# Designing a minibinder against a DUF3168 domain-containing protein

How can a helix grip a surface that mixes greasy side chains with polar groups? This site on a DUF3168 domain-containing protein poses that problem: a binder must cover hydrocarbon without stranding nearby amides and charges.

Target sequence: MSIQAHADAILARLRATANLTVYPEPDSPAQVPAGAEPPYVSVHITTRYDLGPSLAMESGRAVTTVTCHCVGGNAIAARAVAQLVSGALLDFVPTIAGRTCWPIRQDPVDNPPRPDESTGQLVMDLVAQYRLETLPG

Starting binder, 93 residues: SRRRKKRYKNIIASIIVFFAANGKDDDVDSDLFKEALQKFADQLPPSDDDDEEIKEFLKELQELIEKLIKDGLDLDEVLEALDDFLDEFIKSQ

A model of the two together, with the target as the first chain:
């Protein structure tokens, strides 16, 4: 069991969404390549194992946080990207070998769409955050 | 109706994202739009009740976009019209 398996399940679900460009791409080192054209979602995934009654690492509860930067050329497109991400992730129950998975929930993030020129192009960036909990078994 | 509202939101969002990705240079032509609609129709689950209501929704959406293209609206104007269409459709439910 690995942290990568949690990330793989999330990314596979997002990549199966029609018309949604997802970064990072499979087998690519770049999170968002230079010159990437919106719309797209840039996904950051962190998994932590909770050390409840058991001290074995991957034998505990796992909490995976999925931070999605939903990027559009304008606010309408950024919101549309965020809606597609929500359609893919919210209430979705992944299948991860050796894990019992709960439906993905959205964490509250009070960040309105923000302009961003860091890629050399003005884009709108909407951050949405999701949480997946799993137990061994 | 909650599941139906979510489906309409997802369909419109997918179309908005498709046009935002592919509708460059102020051109939204009918071939691009027909491709988008066909992809969304292929994703619809088989259901007699849902099929009829979703088919009517897609027909109204197709008529809207064909009118917008005929009127010569640019990409930003088409995206705003799609966003407004969703708002009006949701309110009528």
């Amino acid at each position: 069991m690995s942290i990568q398996a949690h990330a793989d399940a999330i990314l596979a679900r997002l990549r199966a969404t029609a018309n949604l460009t997802v970064y990072p791409e499979p087998d690519s080192p770049a999170q968002v390549p230079a010159g990437a054209e919106p719309p797209y979602v840039s996904v950051h995934i962190t998994t932590r194992y909770d050390l409840g009654p058991s001290l074995a690492m991957e034998s505990g509860r796992a909490v995976t946080t999925v931070t999605c930067h939903c990027v559009g050329g304008n606010a309408i497109a950024a919101r549309a990207v965020a809606q597609l991400v929500s359609g893919a992730l919210l209430d979705f129950v992944p299948t991860i070998a050796g894990r019992t998975c709960w439906p993905i929930r959205q964490d509250p993030v009070d960040n309105p769409p923000r302009p961003d020129e860091s890629t050399g192009q003005l884009v709108m960036d909407l951050v949405a955050q999701y949480r997946l909990e799993t137990l061994p078994g | 109706s909650r599941r139906r509202k979510k489906r309409y939101k997802n369909i419109i969002a997918s179309i908005i994202v498709f046009f935002a990705a592919n509708g460059k240079d102020d051109d939204v032509d009918s071939d691009l739009f027909k491709e988008a609609l066909q992809k969304f129709a292929d994703q619809l689950p088989p259901s007699d009740d849902d099929d009829e209501e979703i088919k009517e929704f897609l027909k109204e959406l197709q008529e809207l976009i064909e009118k917008l293209i005929k009127d010569g609206l640019d990409l930003d104007e088409v995206l705003e019209a799609l966003d407004d269409f969703l708002d009006e459709f949701i309110k009528s439910q």

Initially, the binder's first helix lies against target Ile76, Ala80, Gln83 and Leu84 and the loop residues Asn19 and Pro39. Its fourth helix meets target Asn74 and Ile76. Each step changes the running best, which begins as this starting binder. All structures and binding outcomes here are a model's predictions rather than observations.

## Step 1

Problem. What do S14Q, E53P and D83E do to the starting binder?

Solution. The combination is computed to be favorable and becomes the running best. In the first helix, Gln14 keeps serine's hydrogen bond to target Asn19, adds one to the Ala18 backbone, and touches Ala18 and Leu84. In the fourth, Glu83 stays against target Ile76 and gains a salt bridge to Arg79. Binder position 53 is off the interface. Longer polar reach plausibly helps, though no change is isolated.

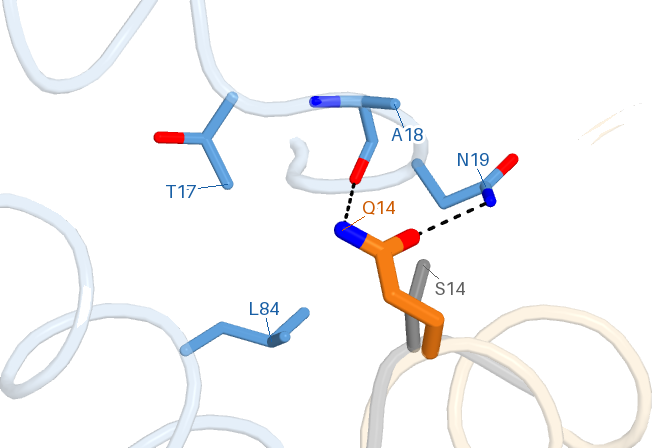
S14Q near target Ala18, Asn19 and Leu84, with the old side chain gray, the new orange and target residues blue. Only one of the repeated predictions is pictured each time, with dashes for its possible hydrogen bonds; only those that persist from model to model count as bonds in the text.

## Step 2

Problem. How do N10Q and A21N, both in the first helix, fare?

Solution. The pair is computed to be about neutral, so the running best stands. Where Asn10 only grazes target Gln83 and Leu84, Gln10 hydrogen-bonds to the former and rests against the latter. Asn21 keeps alanine's contact with target Pro39 and bonds to the Asn19 backbone. New hydrogen bonds may merely repay the cost of shedding water.

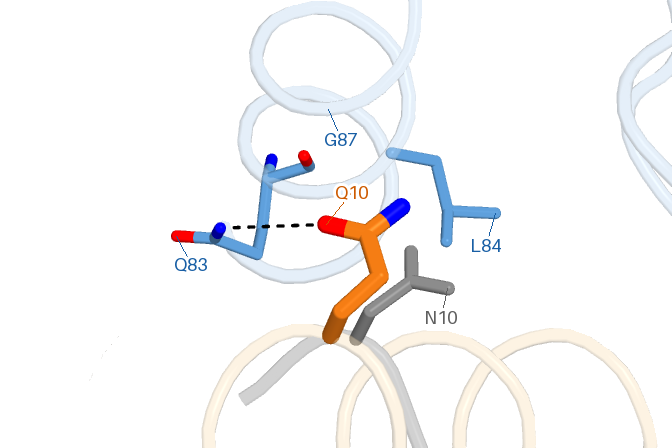
N10Q beside target Gln83, Leu84 and Gly87.

## Step 3

Problem. What follows from K5I, F18V, D51Q and E56K?

Solution. Together they are computed to be favorable and are carried forward. Val18 touches target Asn19 as phenylalanine does, suggesting that a ring is unnecessary there. The other changed positions make no lasting target contact, and binder Val17 loses target Val81. The contacts do not explain the gain.

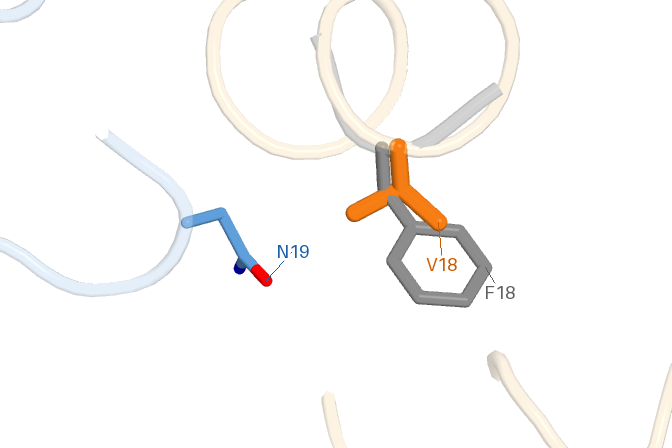
F18V beside target Asn19.

## Step 4

Problem. What is the effect of A13M, I16V and E83P?

Solution. The set is computed to be strongly unfavorable and is dropped. No reliable complex emerges. In the running best, Ala13 nestles against target Ala80, Gln83 and Leu84, where methionine may not fit. Valine shortens the side chain covering target Ile76 and Ala80, while proline cannot pair with Arg79 and may disrupt the fourth helix.

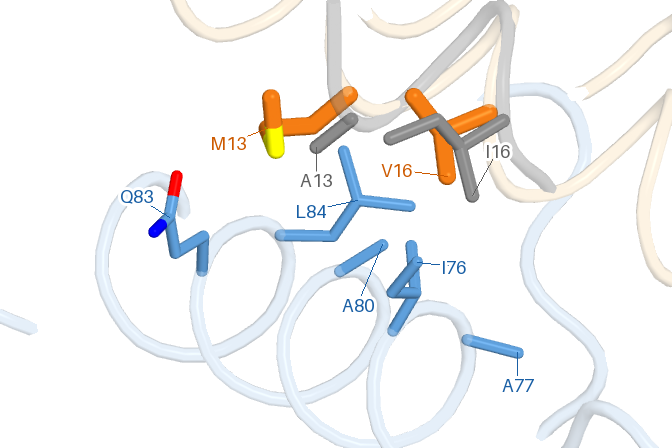
A13M and I16V with target Ile76, Ala80, Gln83 and Leu84.

## Step 5

Problem. What happens with Q14W, I16L and L79F?

Solution. The result is computed to be strongly unfavorable, leaving the running best in place. Trp14 keeps the bond to the target's Ala18 backbone but loses the Asn19 bond and Leu84 contact. Leu16 retains target Ala80 but releases Ile76, which Phe79 touches as leucine does. Elsewhere, contacts with target Gln83, Asn19 and Pro39 thin, despite gains at Val81 and Ile76. Altered shapes may unsettle the first helix.

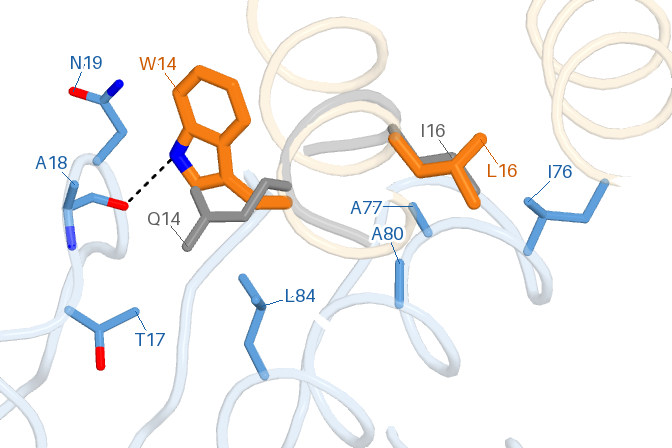
Q14W and I16L near target Ala18, Asn19, Ile76 and Ala80.

## Step 6

Problem. How do A21V, K24R and E83L compare?

Solution. They are computed to be unfavorable and are not kept. Val21 still meets target Pro39. In a binder loop, Arg24 trades lysine's salt bridge with target Glu37 for a hydrogen bond to the Pro38 backbone. Leu83 touches target Ile76 but cannot pair with Arg79. The lost charge pairing is a plausible cause.

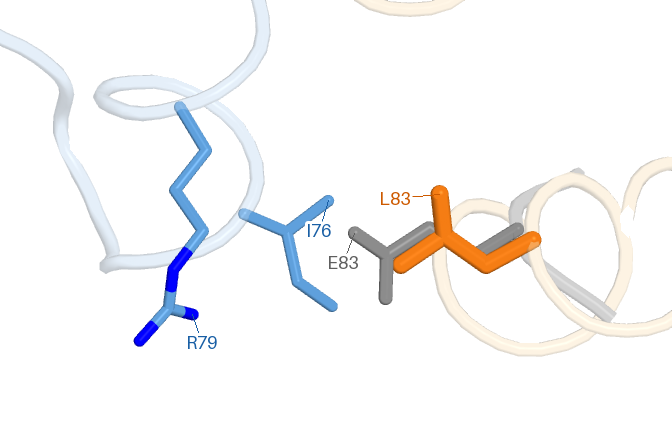
E83L beside target Ile76 and Arg79.

## Step 7

Problem. What comes of A13G, I16V and E80L?

Solution. This variant is computed to be strongly unfavorable and is discarded. The binder sits differently: Gly13 leaves target Ala80, Gln83 and Leu84 to graze Pro39, and Val16 moves from Ile76 and Ala80 to Asn19. Leu80 loses glutamate's faint contact with target Ile76. Trimming side chains may remove the fit that positions the helix, and glycine also destabilizes helices.

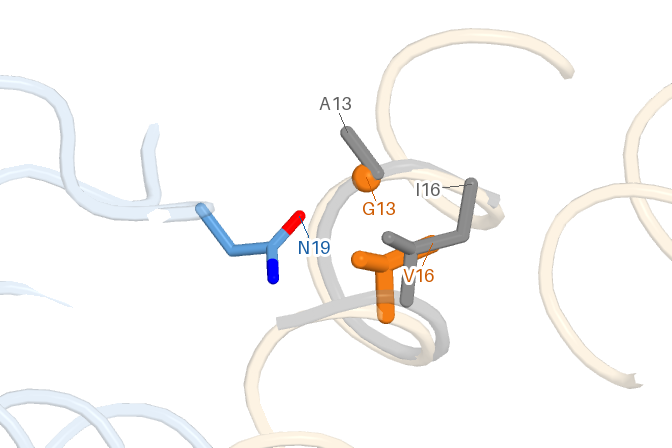
A13G and I16V near target Asn19, with the old binder laid onto the new pose.

## Step 8

Problem. What do K9R, A13K, Q14K and V17I bring?

Solution. The outcome is computed to be strongly unfavorable, so none is kept. The model cannot place this binder reliably. The original residues span target Gln83, Ala80, Leu84, Asn19 and Pro39. Lys13 could force bulk and charge into a tight spot, and Ile17 could add crowding, but their effects cannot be separated from the rest.

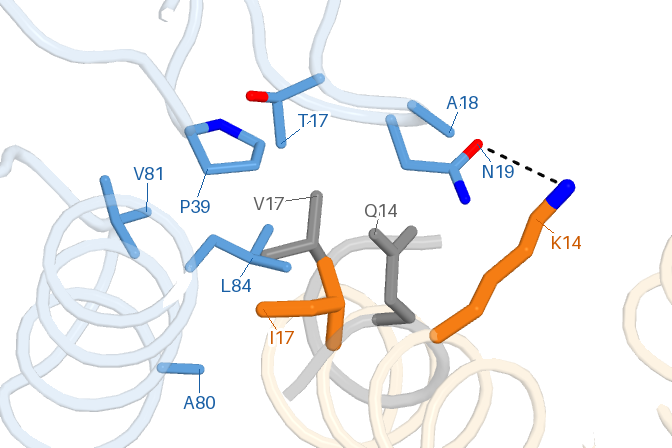
V17I and Q14K near target Asn19, Pro39, Ala80 and Leu84.

## Step 9

Problem. How does the binder respond to Q14N, A21N, N22L and L73K?

Solution. These are computed to be unfavorable, and the running best remains. The shorter Asn14 bonds to target Asn19 but no longer reaches Ala18 or Leu84. Asn21 keeps target Pro39, while binder positions 22 and 73 stay off the interface. Binder Asp76 loses its bond to target Asn74. These losses may outweigh added contacts with target Val81 and Glu37.

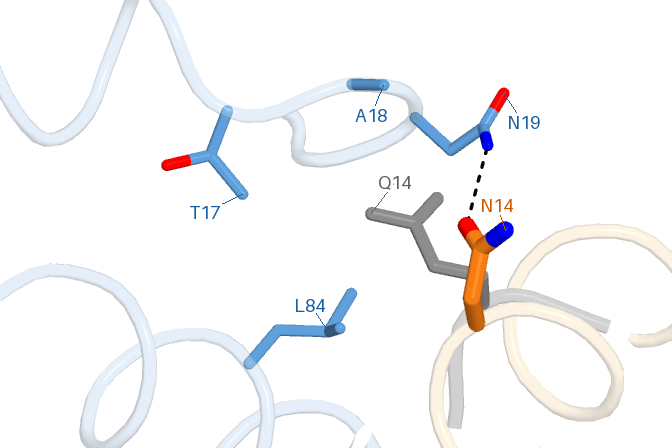
Q14N near target Ala18, Asn19 and Leu84.

## Step 10

Problem. What results from A13W, A21F, E80F and E83Y?

Solution. The aromatic set is computed to be strongly unfavorable and is abandoned. No dependable arrangement appears. Rings replace alanines lying against target Ala80 and Pro39, probably overfilling the space. Both replaced glutamates lie near target Ile76, and tyrosine cannot preserve the salt bridge to Arg79.

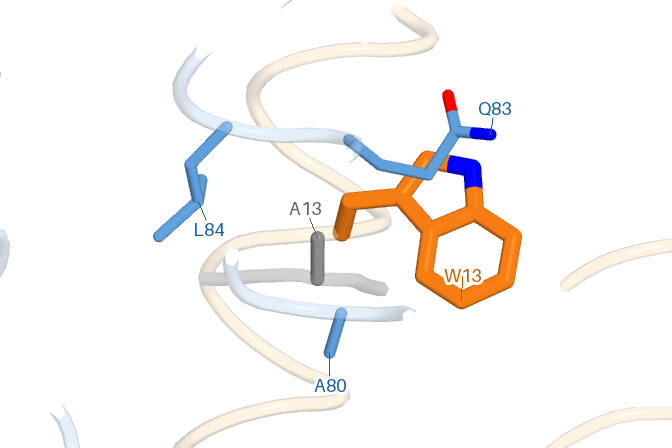
A13W against target Ala80, Gln83 and Leu84.

## Step 11

Problem. What does N10Q do alongside S92A?

Solution. The effect is computed to be roughly neutral, and neither is adopted. Gln10 turns a glancing contact with target Gln83 into a hydrogen bond and closer packing. Binder position 92 stays clear of the target.

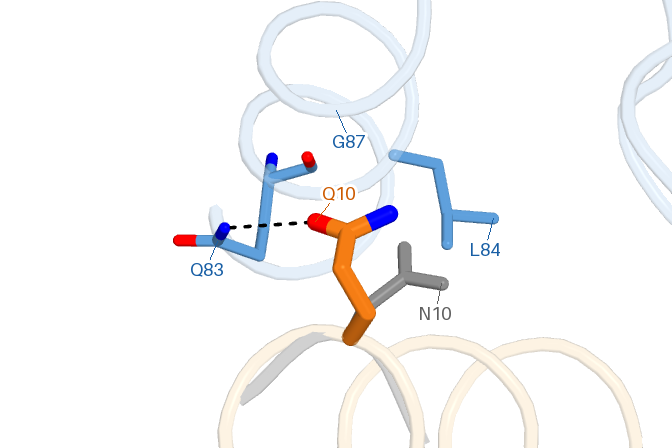
N10Q near target Gln83, Leu84 and Gly87.

## Step 12

Problem. What about N10Q with D74T?

Solution. This pairing is also computed to be about neutral, so the running best holds. Gln10 again bonds to target Gln83, binder Val17 regains target Val81, and binder loop position 74 makes no stable contact. Across these pairings, glutamine seems no better than asparagine at binder position 10.

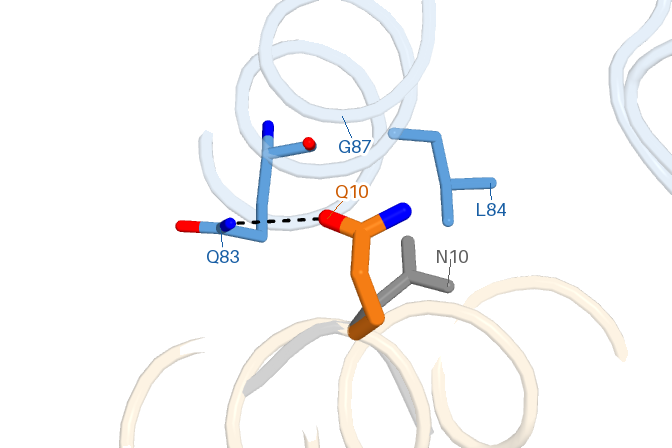
N10Q with target Gln83, Leu84 and Gly87.

## Step 13

Problem. What do F40H, in the second helix, and D84N, in the fourth, produce?

Solution. The pair is computed to be favorable and becomes the running best. Neither position holds a target contact before or after. Binder Val17 gains target Val81, while Gln14 releases target Ala18 and Leu84, suggesting that those contacts are dispensable. Any benefit is presumably indirect, and the contacts leave it unexplained.

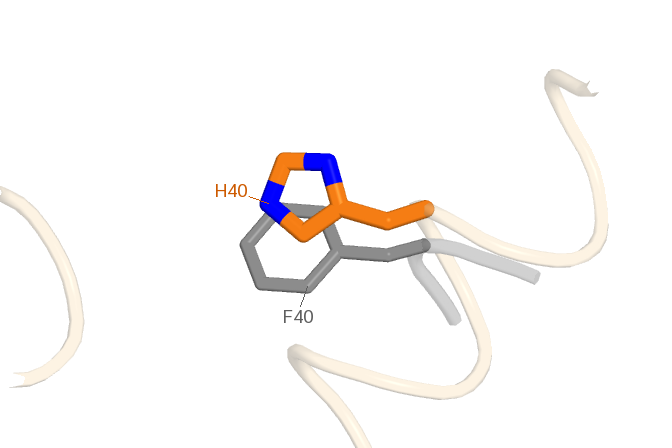
F40H, with no target residue close enough to be drawn.

## Step 14

Problem. How do I16L, V17W, A21S and E83D fare?

Solution. They are computed to be strongly unfavorable and are set aside. The model finds no trustworthy complex. Val17 fits against target Ala80, Val81 and Leu84, where tryptophan is probably too large. The other changes reshape side chains facing target Ile76, Pro39 and Arg79, and may contribute.

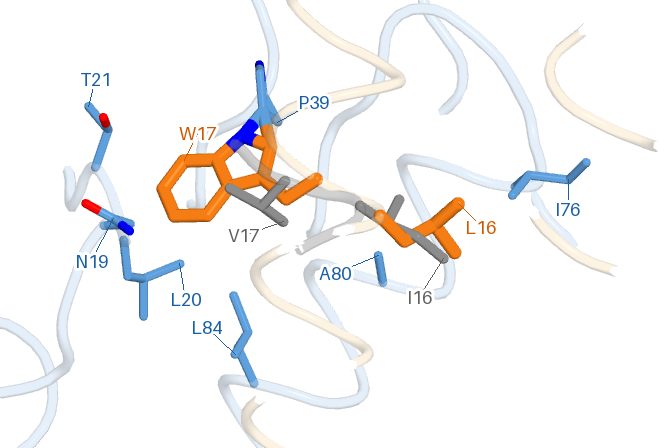
V17W and I16L near target Pro39, Ile76, Ala80 and Leu84.

## Step 15

Problem. What follows from K6P, I16E, V17E and E83D?

Solution. Computed to be strongly unfavorable, this set is also dropped. Its placement is unreliable. Glutamates replace the hydrocarbon covering target Ile76, Ala80, Val81 and Leu84, where burying charge is likely costly. Lys6 only skims target Leu90 and Asp91, but proline may distort the helix. Asp83 shortens the reach toward target Arg79.

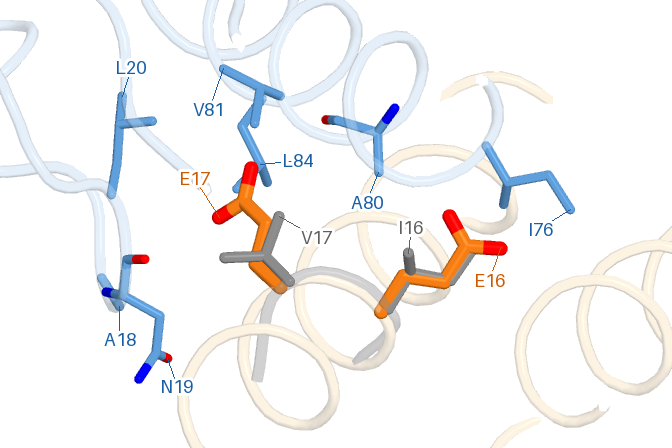
V17E and I16E near target Ile76, Ala80, Val81 and Leu84, with the variant laid onto the earlier design's pose.

## Step 16

Problem. What do A13V and V18A do?

Solution. The pair is computed to be strongly unfavorable and is not retained. No convincing complex forms. Even valine may be too bulky for alanine's place against target Ala80, Gln83 and Leu84, although trimming binder Val18 beside target Asn19 could also matter.

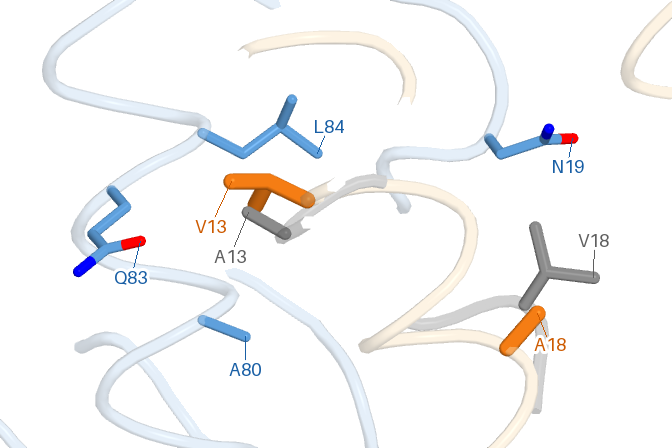
A13V and V18A with target Asn19, Ala80, Gln83 and Leu84.

## Step 17

Problem. What is the effect of N10Y, Q14N and E80Y?

Solution. The combination is computed to be strongly unfavorable, so the running best stays. Tyr10 gives up the hydrogen bond that Asn10 now makes to target Gln83, lying against Leu84 and Gly87 instead. Asn14 still bonds to target Asn19 but loses glutamine's packing there. Tyr80, like glutamate, only brushes target Ile76. A poorer fit at both amide positions may be responsible.

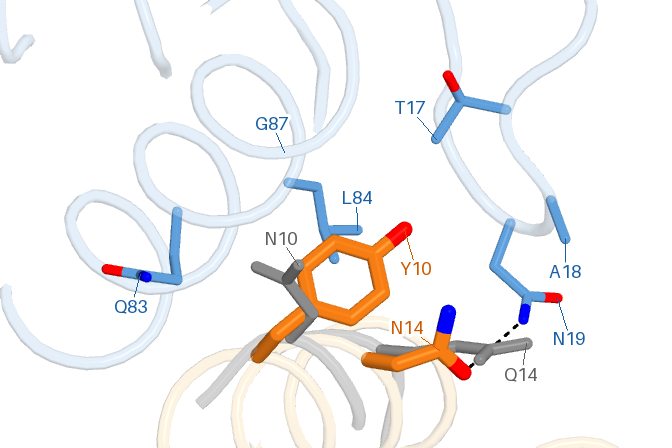
N10Y and Q14N near target Asn19, Gln83, Leu84 and Gly87.

## What this target wants

The best design carries the changes from steps 1, 3 and 13. It is computed to be far more favorable than the start, with a confidently predicted interface.

Final binder: SRRRIKRYKNIIAQIIVVFAANGKDDDVDSDLFKEALQKHADQLPPSDDDQEPIKKFLKELQELIEKLIKDGLDLDEVLEALENFLDEFIKSQ

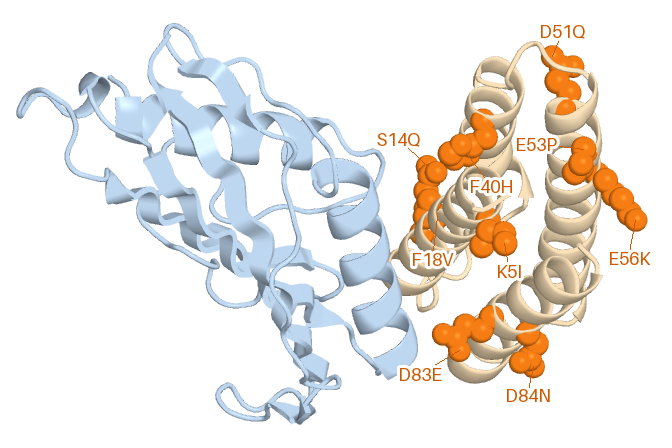
The final complex, with the target pale blue, the binder pale orange and side chains that differ from the start as orange spheres.

The predictions favor a closely fitted, nonpolar face on the binder's first helix: small Ala13 against target Ala80, Gln83 and Leu84, Ile16 over Ile76 and Ala80, and Val17 against Ala80, Val81 and Leu84. Every variant altering these positions is computed to be strongly unfavorable, though each contains several changes. Binder Ala20 and Ala21 cover target Pro39, Val18 meets Asn19, and Lys9 leans on Gln83.

Around that face, the predictions favor polar partners: an amide at binder position 10 for target Gln83, and Gln14 for target Asn19. On the fourth helix, Asp76 bonds to target Asn74, Leu79 covers Ile76, and Glu83 pairs with Arg79. They disfavor bulk, charge or trimming at the central positions, proline in the contacting helices, and giving up salt bridges for nonpolar contact.